Scientist: The target is an antibiotic biosynthesis monooxygenase from Eubacteriales: MKAITFGILESKDGSEEALIKLIHEHMDAVKQQPGLKEGYVARAKGSPNKFLVASVWENEEAQQAAMVKLSGEPGAARNFLEMMQVLKGQPDFGNYLVESISKTPSE

The starting binder is a nanobody: EVQLVESGGGLVQPGGSLRLSCAASGFTISYSLLAWFRQAPGKEREFVAESNIKNRTDYGASVVGRFTMSRDDSKNTVYLQMNSLRAEDTAVYYCAAVTINPNGGFTAYWGQGTLVTVSS

In silico complex, binder last:
């Protein structure tokens, strides 16, 4: 069953570029992890400080293994703490188990 | 209640040494990401050292070779040994921890800071 890591990150005023840089650095590490299917980084329409970050994993085991491995990597604590310093507040992040998938019908 | 309390700061001459301690309560440091940061007046908070969940340490370029981070899980305490101190090391030093939940959430905790002044 596929799994999703999803979060909303909002920067302090004037820290938008610092935040997007830190998000991309994090996703560079995430994209190296086994079982990642897709990753998304999107800026909210009408809110230049607000970003959506999502990762789609092959299964929950791959998602959990990636979390453990990344937490053991050099720079893990620094990256999270530097990110927290540019955020307005606590980020809204979570892991989700996919209940269903809807796809466009085949042509 | 989660707390991180730094101690051991003070006034020291250039070339001297200090050892900072950070006592944690309300959580267990064994499975936390741990770090030291510092902030000099008028500057942004700067990374100093980290210790990950596999007990690997890493250091900022300005302190590598002079500072050593360690932890004592049995005392729930983090340490920063600072040797060969220089004037540019003058700052408030902060202990920090990150807990990462299985649900994907994470929480950062910061201590109040301890002042280190390196002066002739």
């Amino acid at each position: 069953m596929k799994a999703i890591t999803f979060g909303i990150l909002e920067s302090k005023d004037g820290s938008e570029e610092a935040l997007i840089k830190l998000i991309h650095e994090h996703m560079d590490a995430v994209k190296q992890q086994p079982g990642l299917k897709e990753g998304y980084v999107a800026r909210a329409k009408g809110s230049p400080n607000k970003f959506l970050v999502a990762s789609v994993w092959e299964n929950e085991e791959a998602q959990q293994a990636a979390m453990v491995k990344l937490s053991g990597e050099p720079g893990a604590a620094r990256n999270f703490l530097e990110m927290m310093q540019v955020l307005k507040g606590q980020p809204d992040f979570g892991n989700y188990l996919v209940e269903s998938i809807s796809k466009t019908p085949s042509e | 209640e989660v707390q991180l309390v730094e101690s051991g700061g003070g006034l020291v001459q250039p070339g001297g040494s200090l050892r900072l301690s950070c006592a944690a309560s309300g959580f267990t440091i064994s499975y936390s990401l741990l770090a030291w940061f510092r902030q000099a007046p008028g500057k942004e908070r700067e990374f100093v050292a980290e210790s990950n969940i596999k007990n690997r340490t890493d250091y900022g370029a300005s302190v590598v070779g002079r500072f050593t981070m360690s932890r004592d899980d049995s005392k729930n305490t983090v340490y920063l040994q600072m040797n060969s101190l220089r004037a540019e090391d003058t700052a408030v030093y902060y202990c920090a921890a990150v807990t990462i939940n299985p649900n994907g959430g994470f929480t950062a905790y910061w201590g109040q800071g301890t002042l280190v002044t390196v002066s002739s």

Where does it sit, numbering each chain sequentially rather than by an antibody scheme?

Colleague: Mainly on the target's helical stretch from Met67 to Gln85, including a loop around Gly75, with CDR3 reaching the strand at Phe93 to Asn95. Every structure and binding effect here is computed, not measured.

Scientist: The binder's Glu50, in CDR2, hydrogen-bonds to the backbone of target Gly75, Ala77 and Arg78, while Asn103, in CDR3, pairs backbones with target Asn95. How does Glu50→Asp/Asn103→Gly look for binding?

Colleague: Poor; predicted binding deteriorates, so the starting design remains the current lead. Both positions keep their bonds, though binder Ile100 leaves target Met67. The shorter aspartate may pull the partners into a less comfortable fit, or glycine may loosen CDR3.

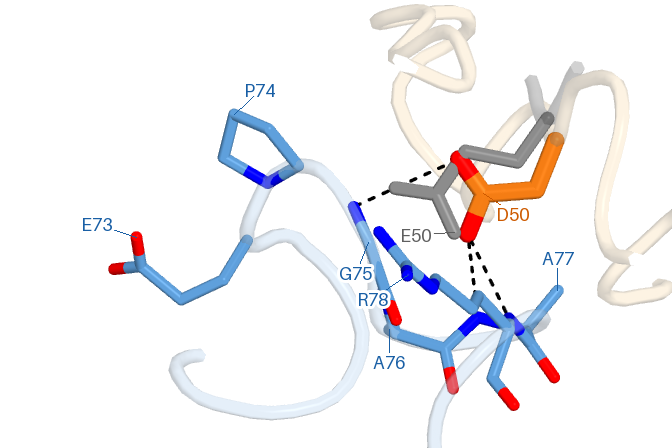
Glu50→Asp beside target Gly75 to Arg78, with the old side chain gray, the new one orange and target residues blue. Throughout, dashed lines are the polar contacts of just the one model drawn; some don't hold up in repeat predictions, and the text doesn't count them.

Scientist: In CDR3, Gly105 grazes target Phe93 and Gly94, and Phe106 rests against Phe80, Met84, Pro91 and Phe93. Is Gly105→Leu/Phe106→Trp an improvement?

Colleague: Yes, a predicted improvement, and both changes carry forward. Leu105 covers target Phe93 and Gly94, while Trp106 shifts to Leu70, Ser71, Ala76 and Phe80. Together they probably bury more nonpolar surface.

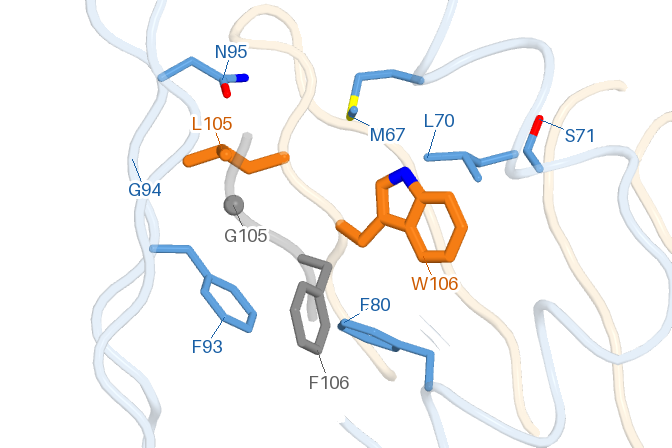
Gly105→Leu/Phe106→Trp with target Leu70, Phe80 and Phe93.

Scientist: Asp58, in CDR2, has no lasting contact, and Gly104, in CDR3, only brushes target Met67 and Asn95. Would Asp58→Ile/Gly104→Asn be preferred over the current lead?

Colleague: Yes, it is predicted to bind better and takes over. Ile58 meets target Pro74. Asn104 lies against Gln64 and makes backbone hydrogen bonds with Gln63 and Asn95. Two underused positions now contribute, which could explain the gain.

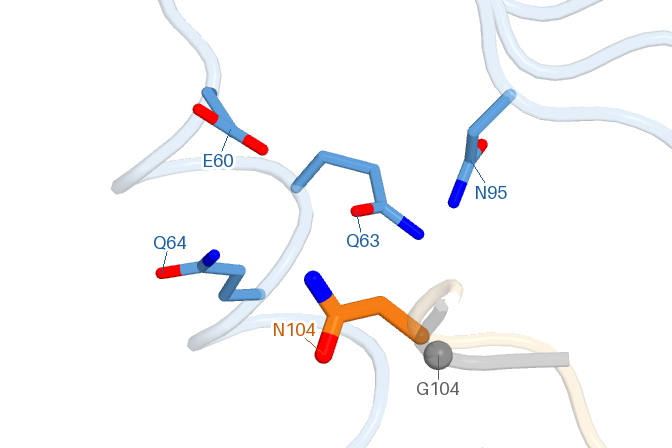
Gly104→Asn near target Gln63, Gln64 and Asn95.

Scientist: In CDR2, Asn52 hydrogen-bonds to the backbone of target Gly72, and Ile58 touches Pro74. Is Asn52→Pro/Ile58→Leu expected to enhance or reduce affinity?

Colleague: It is expected to reduce it sharply. Leu58 still reaches Pro74, but proline cannot donate a hydrogen bond. Binder Asn55 picks up Gly72, yet Ile53 and Lys54 lose their contacts, suggesting a distorted CDR2.

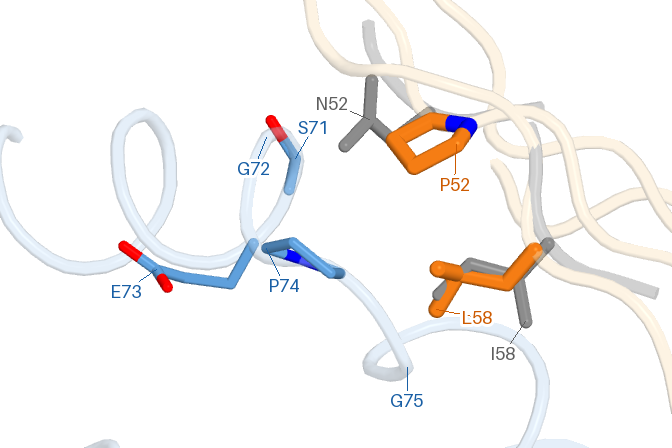
Asn52→Pro/Ile58→Leu beside target Gly72 and Pro74.

Scientist: Ala35, in CDR1, skims target Ala77 and Leu81; Ile53, in CDR2, contacts Ser71; and Leu105 covers Phe93 to Asn95. How does Ala35→Leu/Ile53→Val/Leu105→Met look?

Colleague: Very poor in the prediction. Met105 keeps the strand contacts and Leu35 reaches target Arg78 and Leu81, but Val53 loses Ser71. Binder Phe37 and Glu50 also lose contacts, so the bulkier Leu35 may wedge the surfaces apart.

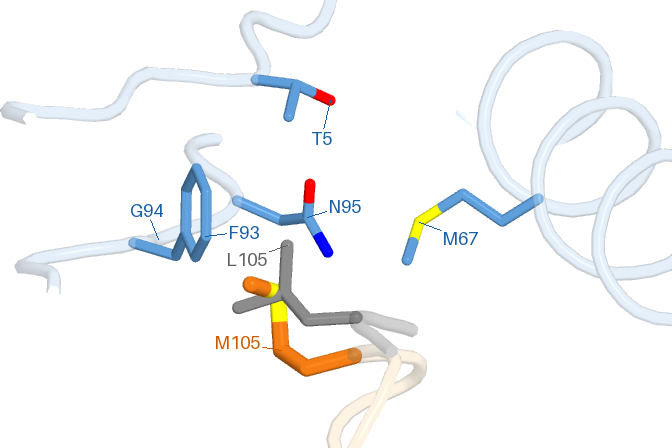
Leu105→Met against target Phe93, Gly94 and Asn95.

Scientist: Asn103 and Asn104 both make backbone hydrogen bonds with target Asn95, and Asn104 also engages Gln63 and Gln64. Does Asn103→His/Asn104→Thr improve binding?

Colleague: No, it is a large predicted regression. His103 bonds to target Gln64 instead, and Thr104 hardly reaches Asn95. The CDR3 tip appears to lose its anchorage on the strand.

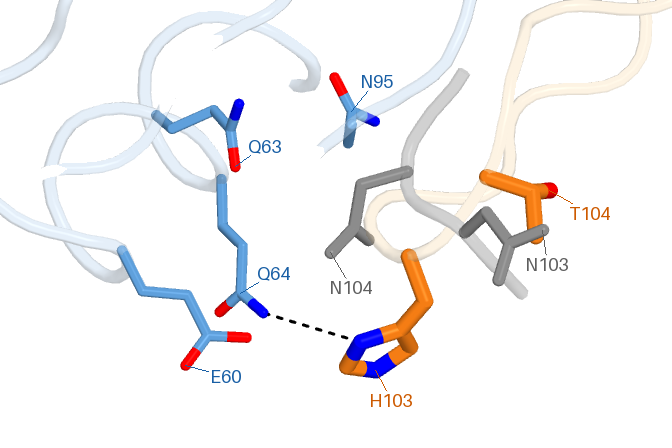
Asn103→His/Asn104→Thr near target Gln64 and Asn95.

Scientist: Leu33, in CDR1, touches target Ser71, Ala76 and Ala77, and Asn104 spans Gln63, Gln64 and Asn95. Would Leu33→Gly/Asn104→Phe be preferred?

Colleague: No; neither design is predicted to bind better, so the current lead stays. Gly33 gives up most of its contact, while Phe104 retains the backbone bonds and adds target Val68. Gain and loss may cancel.

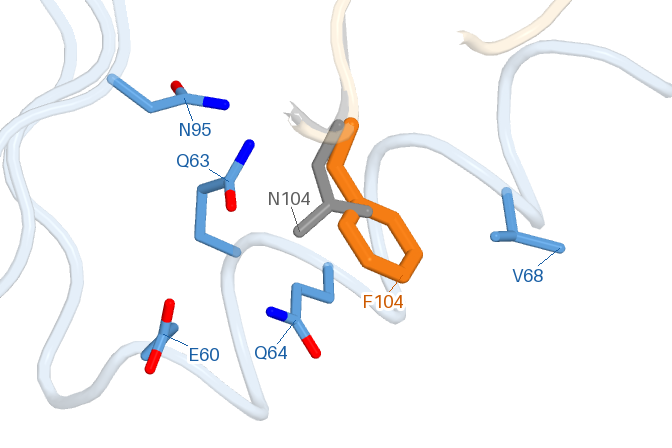
Asn104→Phe beside target Gln64, Val68 and Asn95.

Scientist: Glu50 holds the target backbone around Gly75, Lys54 in CDR2 touches Gly72, and Trp106 nestles among Met67, Leu70, Ser71, Ala76 and Phe80. Should Glu50→Phe/Lys54→Ser/Trp106→Glu enhance or reduce affinity?

Colleague: A steep reduction is expected, and the variant has no reliable placement. Phenylalanine cannot supply glutamate's hydrogen bonds, and burying a charge in tryptophan's greasy pocket is probably costly.

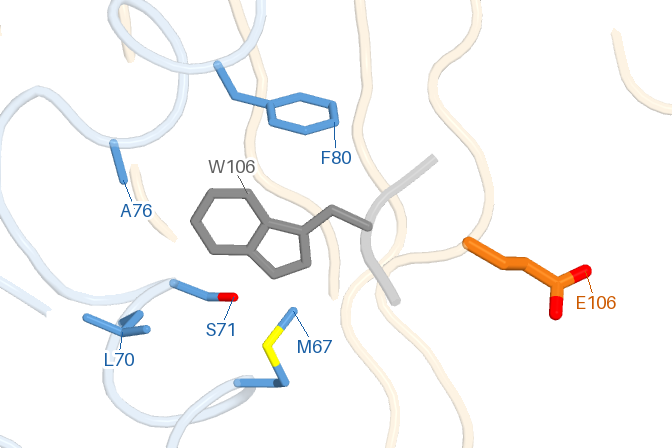
Trp106→Glu laid onto the earlier design's pose, among target Met67, Leu70 and Phe80.

Scientist: Leu33 and Ile53 both lean on target Ser71, with Leu33 also on Ala76 and Ala77. How does Leu33→Phe/Ile53→Asn look?

Colleague: Predicted binding deteriorates badly. Phe33 keeps Ser71 and Ala77, but Asn53 finds no stable partner, and binder Asn52 and Lys54 no longer rest on target Gly72. The ring may crowd CDR2, or isoleucine's nonpolar contact may be missed.

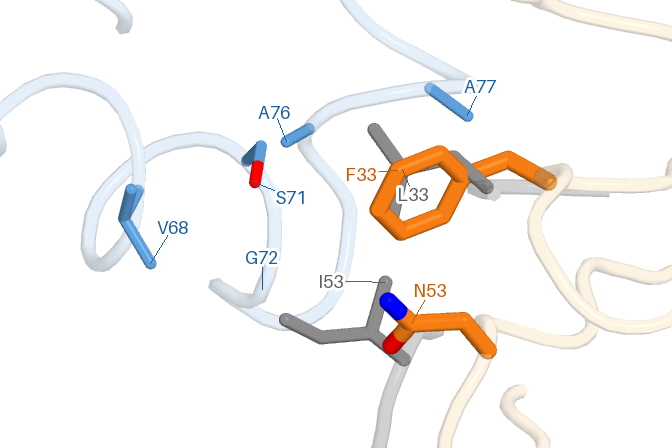
Leu33→Phe/Ile53→Asn near target Ser71, Gly72 and Ala77.

Scientist: Ile53 touches target Ser71, Val98 in CDR3 touches Phe80 and Leu81, and Leu105 spans Phe93 to Asn95. Is Ile53→Leu/Val98→Leu/Leu105→Ile an improvement?

Colleague: No, the prediction is much worse. Leu53 keeps Ser71, but Leu98 loses Leu81 and Ile105 retains only Phe93. All remain hydrophobic, so side-chain shape seems to matter.

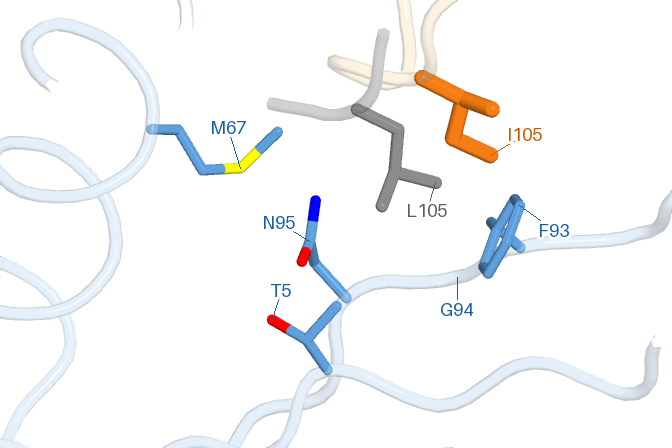
Leu105→Ile beside target Phe93, Gly94 and Asn95.

Scientist: In CDR3, Val98 contacts target Phe80 and Leu81, Asn104 bonds with Gln63 and Asn95, and Ala108 touches Phe80. Would Val98→Ser/Asn104→Lys/Ala108→Val be preferred?

Colleague: No, the current lead is predicted to bind far better. Ser98 makes only glancing contact and Lys104 loses Gln63. Val108 adds target Leu81 and Met84, and binder Glu50 gains a salt bridge to Arg78, but these apparently cannot compensate.

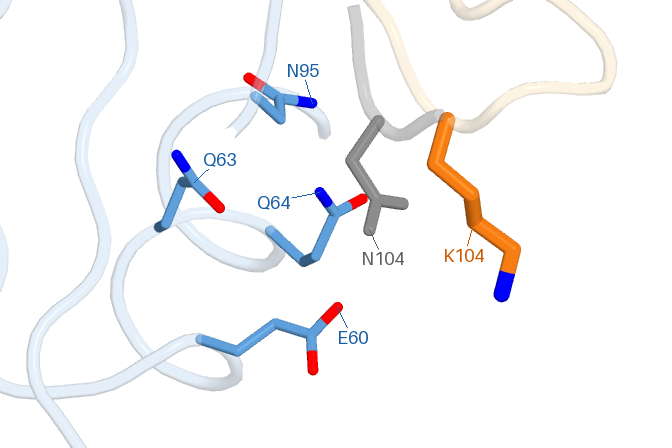
Asn104→Lys near target Gln63, Gln64 and Asn95.

Scientist: Glu50 bonds to the target backbone at Gly75, Ala77 and Arg78, Ile58 meets Pro74, and Ala96 in CDR3 meets Leu81. Is Glu50→Asn/Ile58→Val/Ala96→Phe likely to enhance or reduce affinity?

Colleague: It is expected to reduce it greatly, with no trustworthy pose to inspect. Asparagine lacks glutamate's reach and charge, and a ring may not fit at position 96.

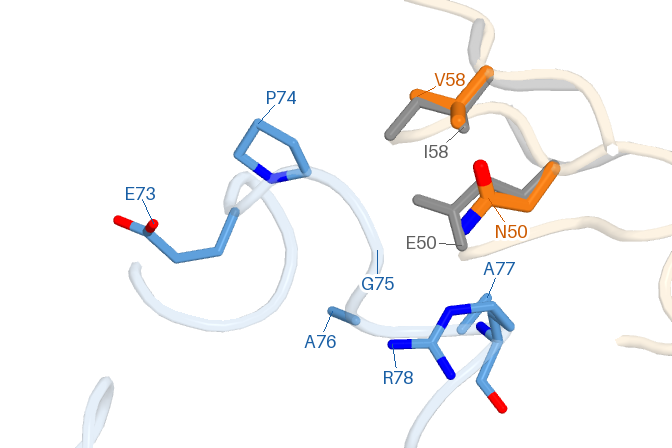
Glu50→Asn/Ile58→Val laid onto the earlier design's pose, near target Pro74 to Arg78.

Scientist: Trp106 fills the space among target Met67, Leu70 and Phe80, and Ala108 also touches Phe80. How does Trp106→Phe/Ala108→Val look?

Colleague: Very poor by prediction, and the docking is uncertain. Phenylalanine was accommodated in the starting design, so perhaps the remodelled loop now depends on tryptophan, or Val108 crowds it.

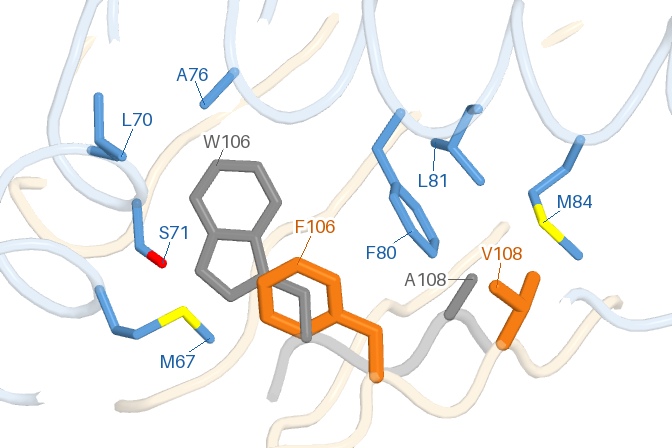
Trp106→Phe/Ala108→Val with target Leu70, Phe80 and Met84.

Scientist: Ala96 sits against target Leu81, and Asn104 against Gln63, Gln64 and Asn95. Does Ala96→Arg/Asn104→Met improve binding?

Colleague: No, it is a severe predicted regression without a dependable pose. Position 104 accepted phenylalanine in another variant, so I suspect the long, charged arginine beside target Leu81.

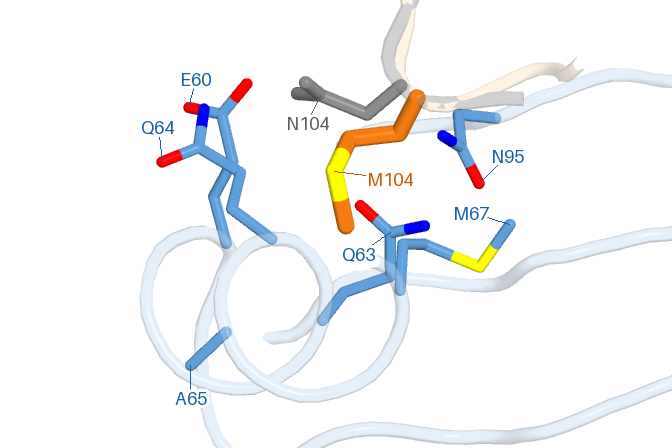
Asn104→Met laid onto the earlier design's pose, near target Gln63, Gln64 and Asn95.

Scientist: Glu50 grips the target backbone around Gly75, and Ile100 in CDR3 touches Met67 and Val68. Would Glu50→Met/Ile100→Tyr be preferred?

Colleague: No, the prediction strongly favors the current lead and cannot place this variant with confidence. Methionine has the length but no carboxylate, and tyrosine may be too large against the helix.

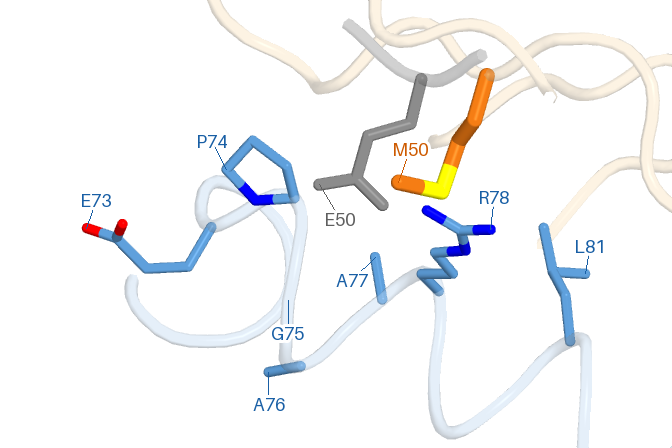
Glu50→Met beside target Gly75, Ala77 and Arg78.

Scientist: Leu33 contacts target Ser71, Ala76 and Ala77, Glu50 bonds around Gly75, and Ala108 touches Phe80. Should Leu33→Ser/Glu50→Thr/Ala108→Ile enhance or reduce affinity?

Colleague: A large reduction is expected. Ser33 bonds to target Ser71 and Ile108 adds Leu81 and Met84, but Thr50 merely rests on Pro74 and Arg78. The added contacts probably cannot replace glutamate's hydrogen bonds.

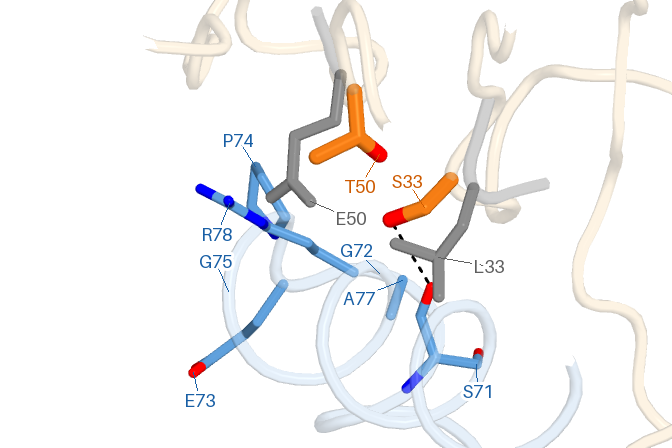
Leu33→Ser/Glu50→Thr near target Ser71, Pro74 and Arg78.

Scientist: Leu33 lies on target Ser71, Ala76 and Ala77, Lys54 on Gly72, and Thr107 in CDR3 just grazes Phe80. How does Leu33→Pro/Lys54→Leu/Thr107→Glu look?

Colleague: Promising: predicted binding improves, making this the current lead. Pro33 keeps Ser71 and Ala77, Leu54 keeps Gly72, and Glu107 stays peripheral. Binder Val98 and Trp106 now reach target Ala77. Proline may stiffen CDR1 and leave them room, but the contacts don't single out a cause.

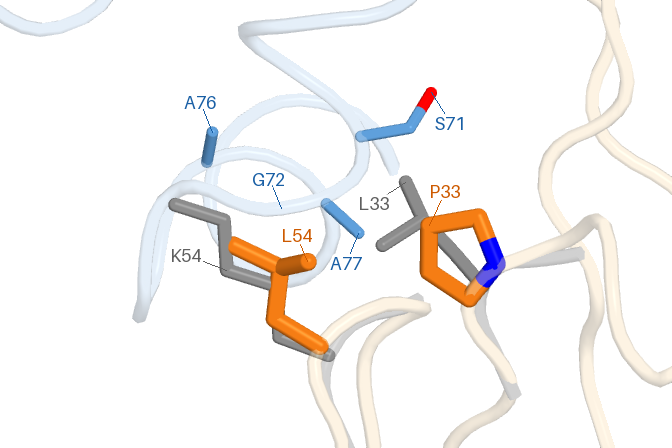
Leu33→Pro/Lys54→Leu against target Ser71, Gly72 and Ala77.

Scientist: Asn52 bonds to the backbone of target Gly72, and Asn103 uses its backbone to hold Asn95. Is Asn52→Glu/Asn103→Ser an improvement?

Colleague: No, a predicted regression. Ser103 keeps its bond, but Glu52 switches to target Gly75, while binder Glu50 loses its bond to Arg78 and Ile53 its backbone pairing with Ser71. The neighboring glutamates may compete.

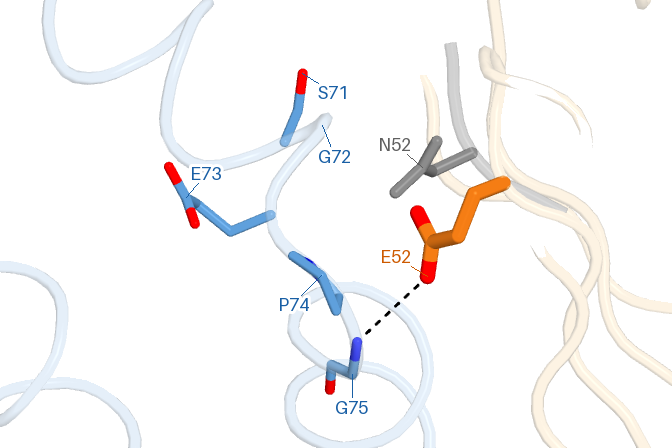
Asn52→Glu beside target Gly72 and Gly75.

Scientist: Glu50 now bonds to the backbone of target Gly75 and Arg78, and Ile53 pairs with and leans on Ser71. Would Glu50→Leu/Ile53→Val be preferred?

Colleague: No, the current lead is predicted to bind better. Leu50 touches Pro74, Ala77 and Arg78 without hydrogen bonding, and Val53 scarcely reaches Ser71. Covering backbone polar groups without partnering them is probably unfavorable.

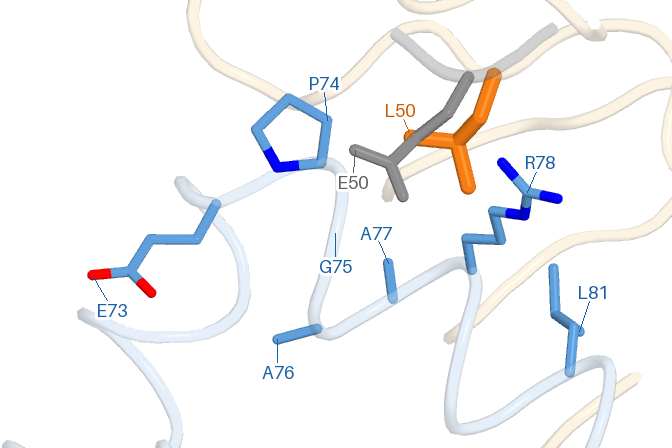
Glu50→Leu near target Pro74, Ala77 and Arg78.

Scientist: Which design comes out best overall?

Colleague: The one carrying Leu33→Pro/Lys54→Leu/Asp58→Ile/Gly104→Asn/Gly105→Leu/Phe106→Trp/Thr107→Glu. It is predicted to bind far better than the start, with a confidently modelled interface.

Its sequence is: EVQLVESGGGLVQPGGSLRLSCAASGFTISYSPLAWFRQAPGKEREFVAESNILNRTIYGASVVGRFTMSRDDSKNTVYLQMNSLRAEDTAVYYCAAVTINPNNLWEAYWGQGTLVTVSS

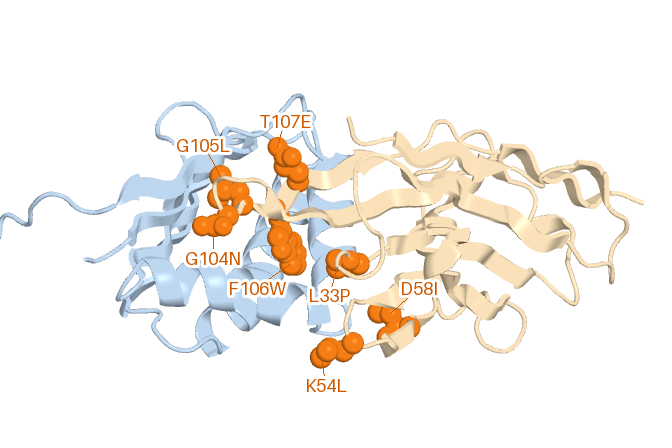
The whole final complex, with the target pale blue, the binder pale orange and side chains that differ from the start as orange spheres.

Scientist: So what does this target want from a binder?

Colleague: The predictions favor a hydrophobic center with backbone hydrogen bonds around it. In the center, binder Trp106, Val98 and Ile100 cover the target's helical face from Met67 to Leu81, with Leu105 on the strand at Phe93. Framework Phe37, Arg45, Phe47 and Trp110 extend the contact from target Arg78 to Gln85.

Around that, they favor Glu50 for the backbone at the start of the target's helix near Gly75, Asn52 for Gly72, Ile53 and a compact Pro33 against Ser71, and a CDR3 tip whose backbone at 103 and 104 holds Asn95.

They disfavor replacing Glu50, Asn52 or Ile53, enlarging Ala35, Ala96 or Ala108, and putting polar side chains at 98 or 106. Changes always came in groups, so each preference is an inference about the individual position.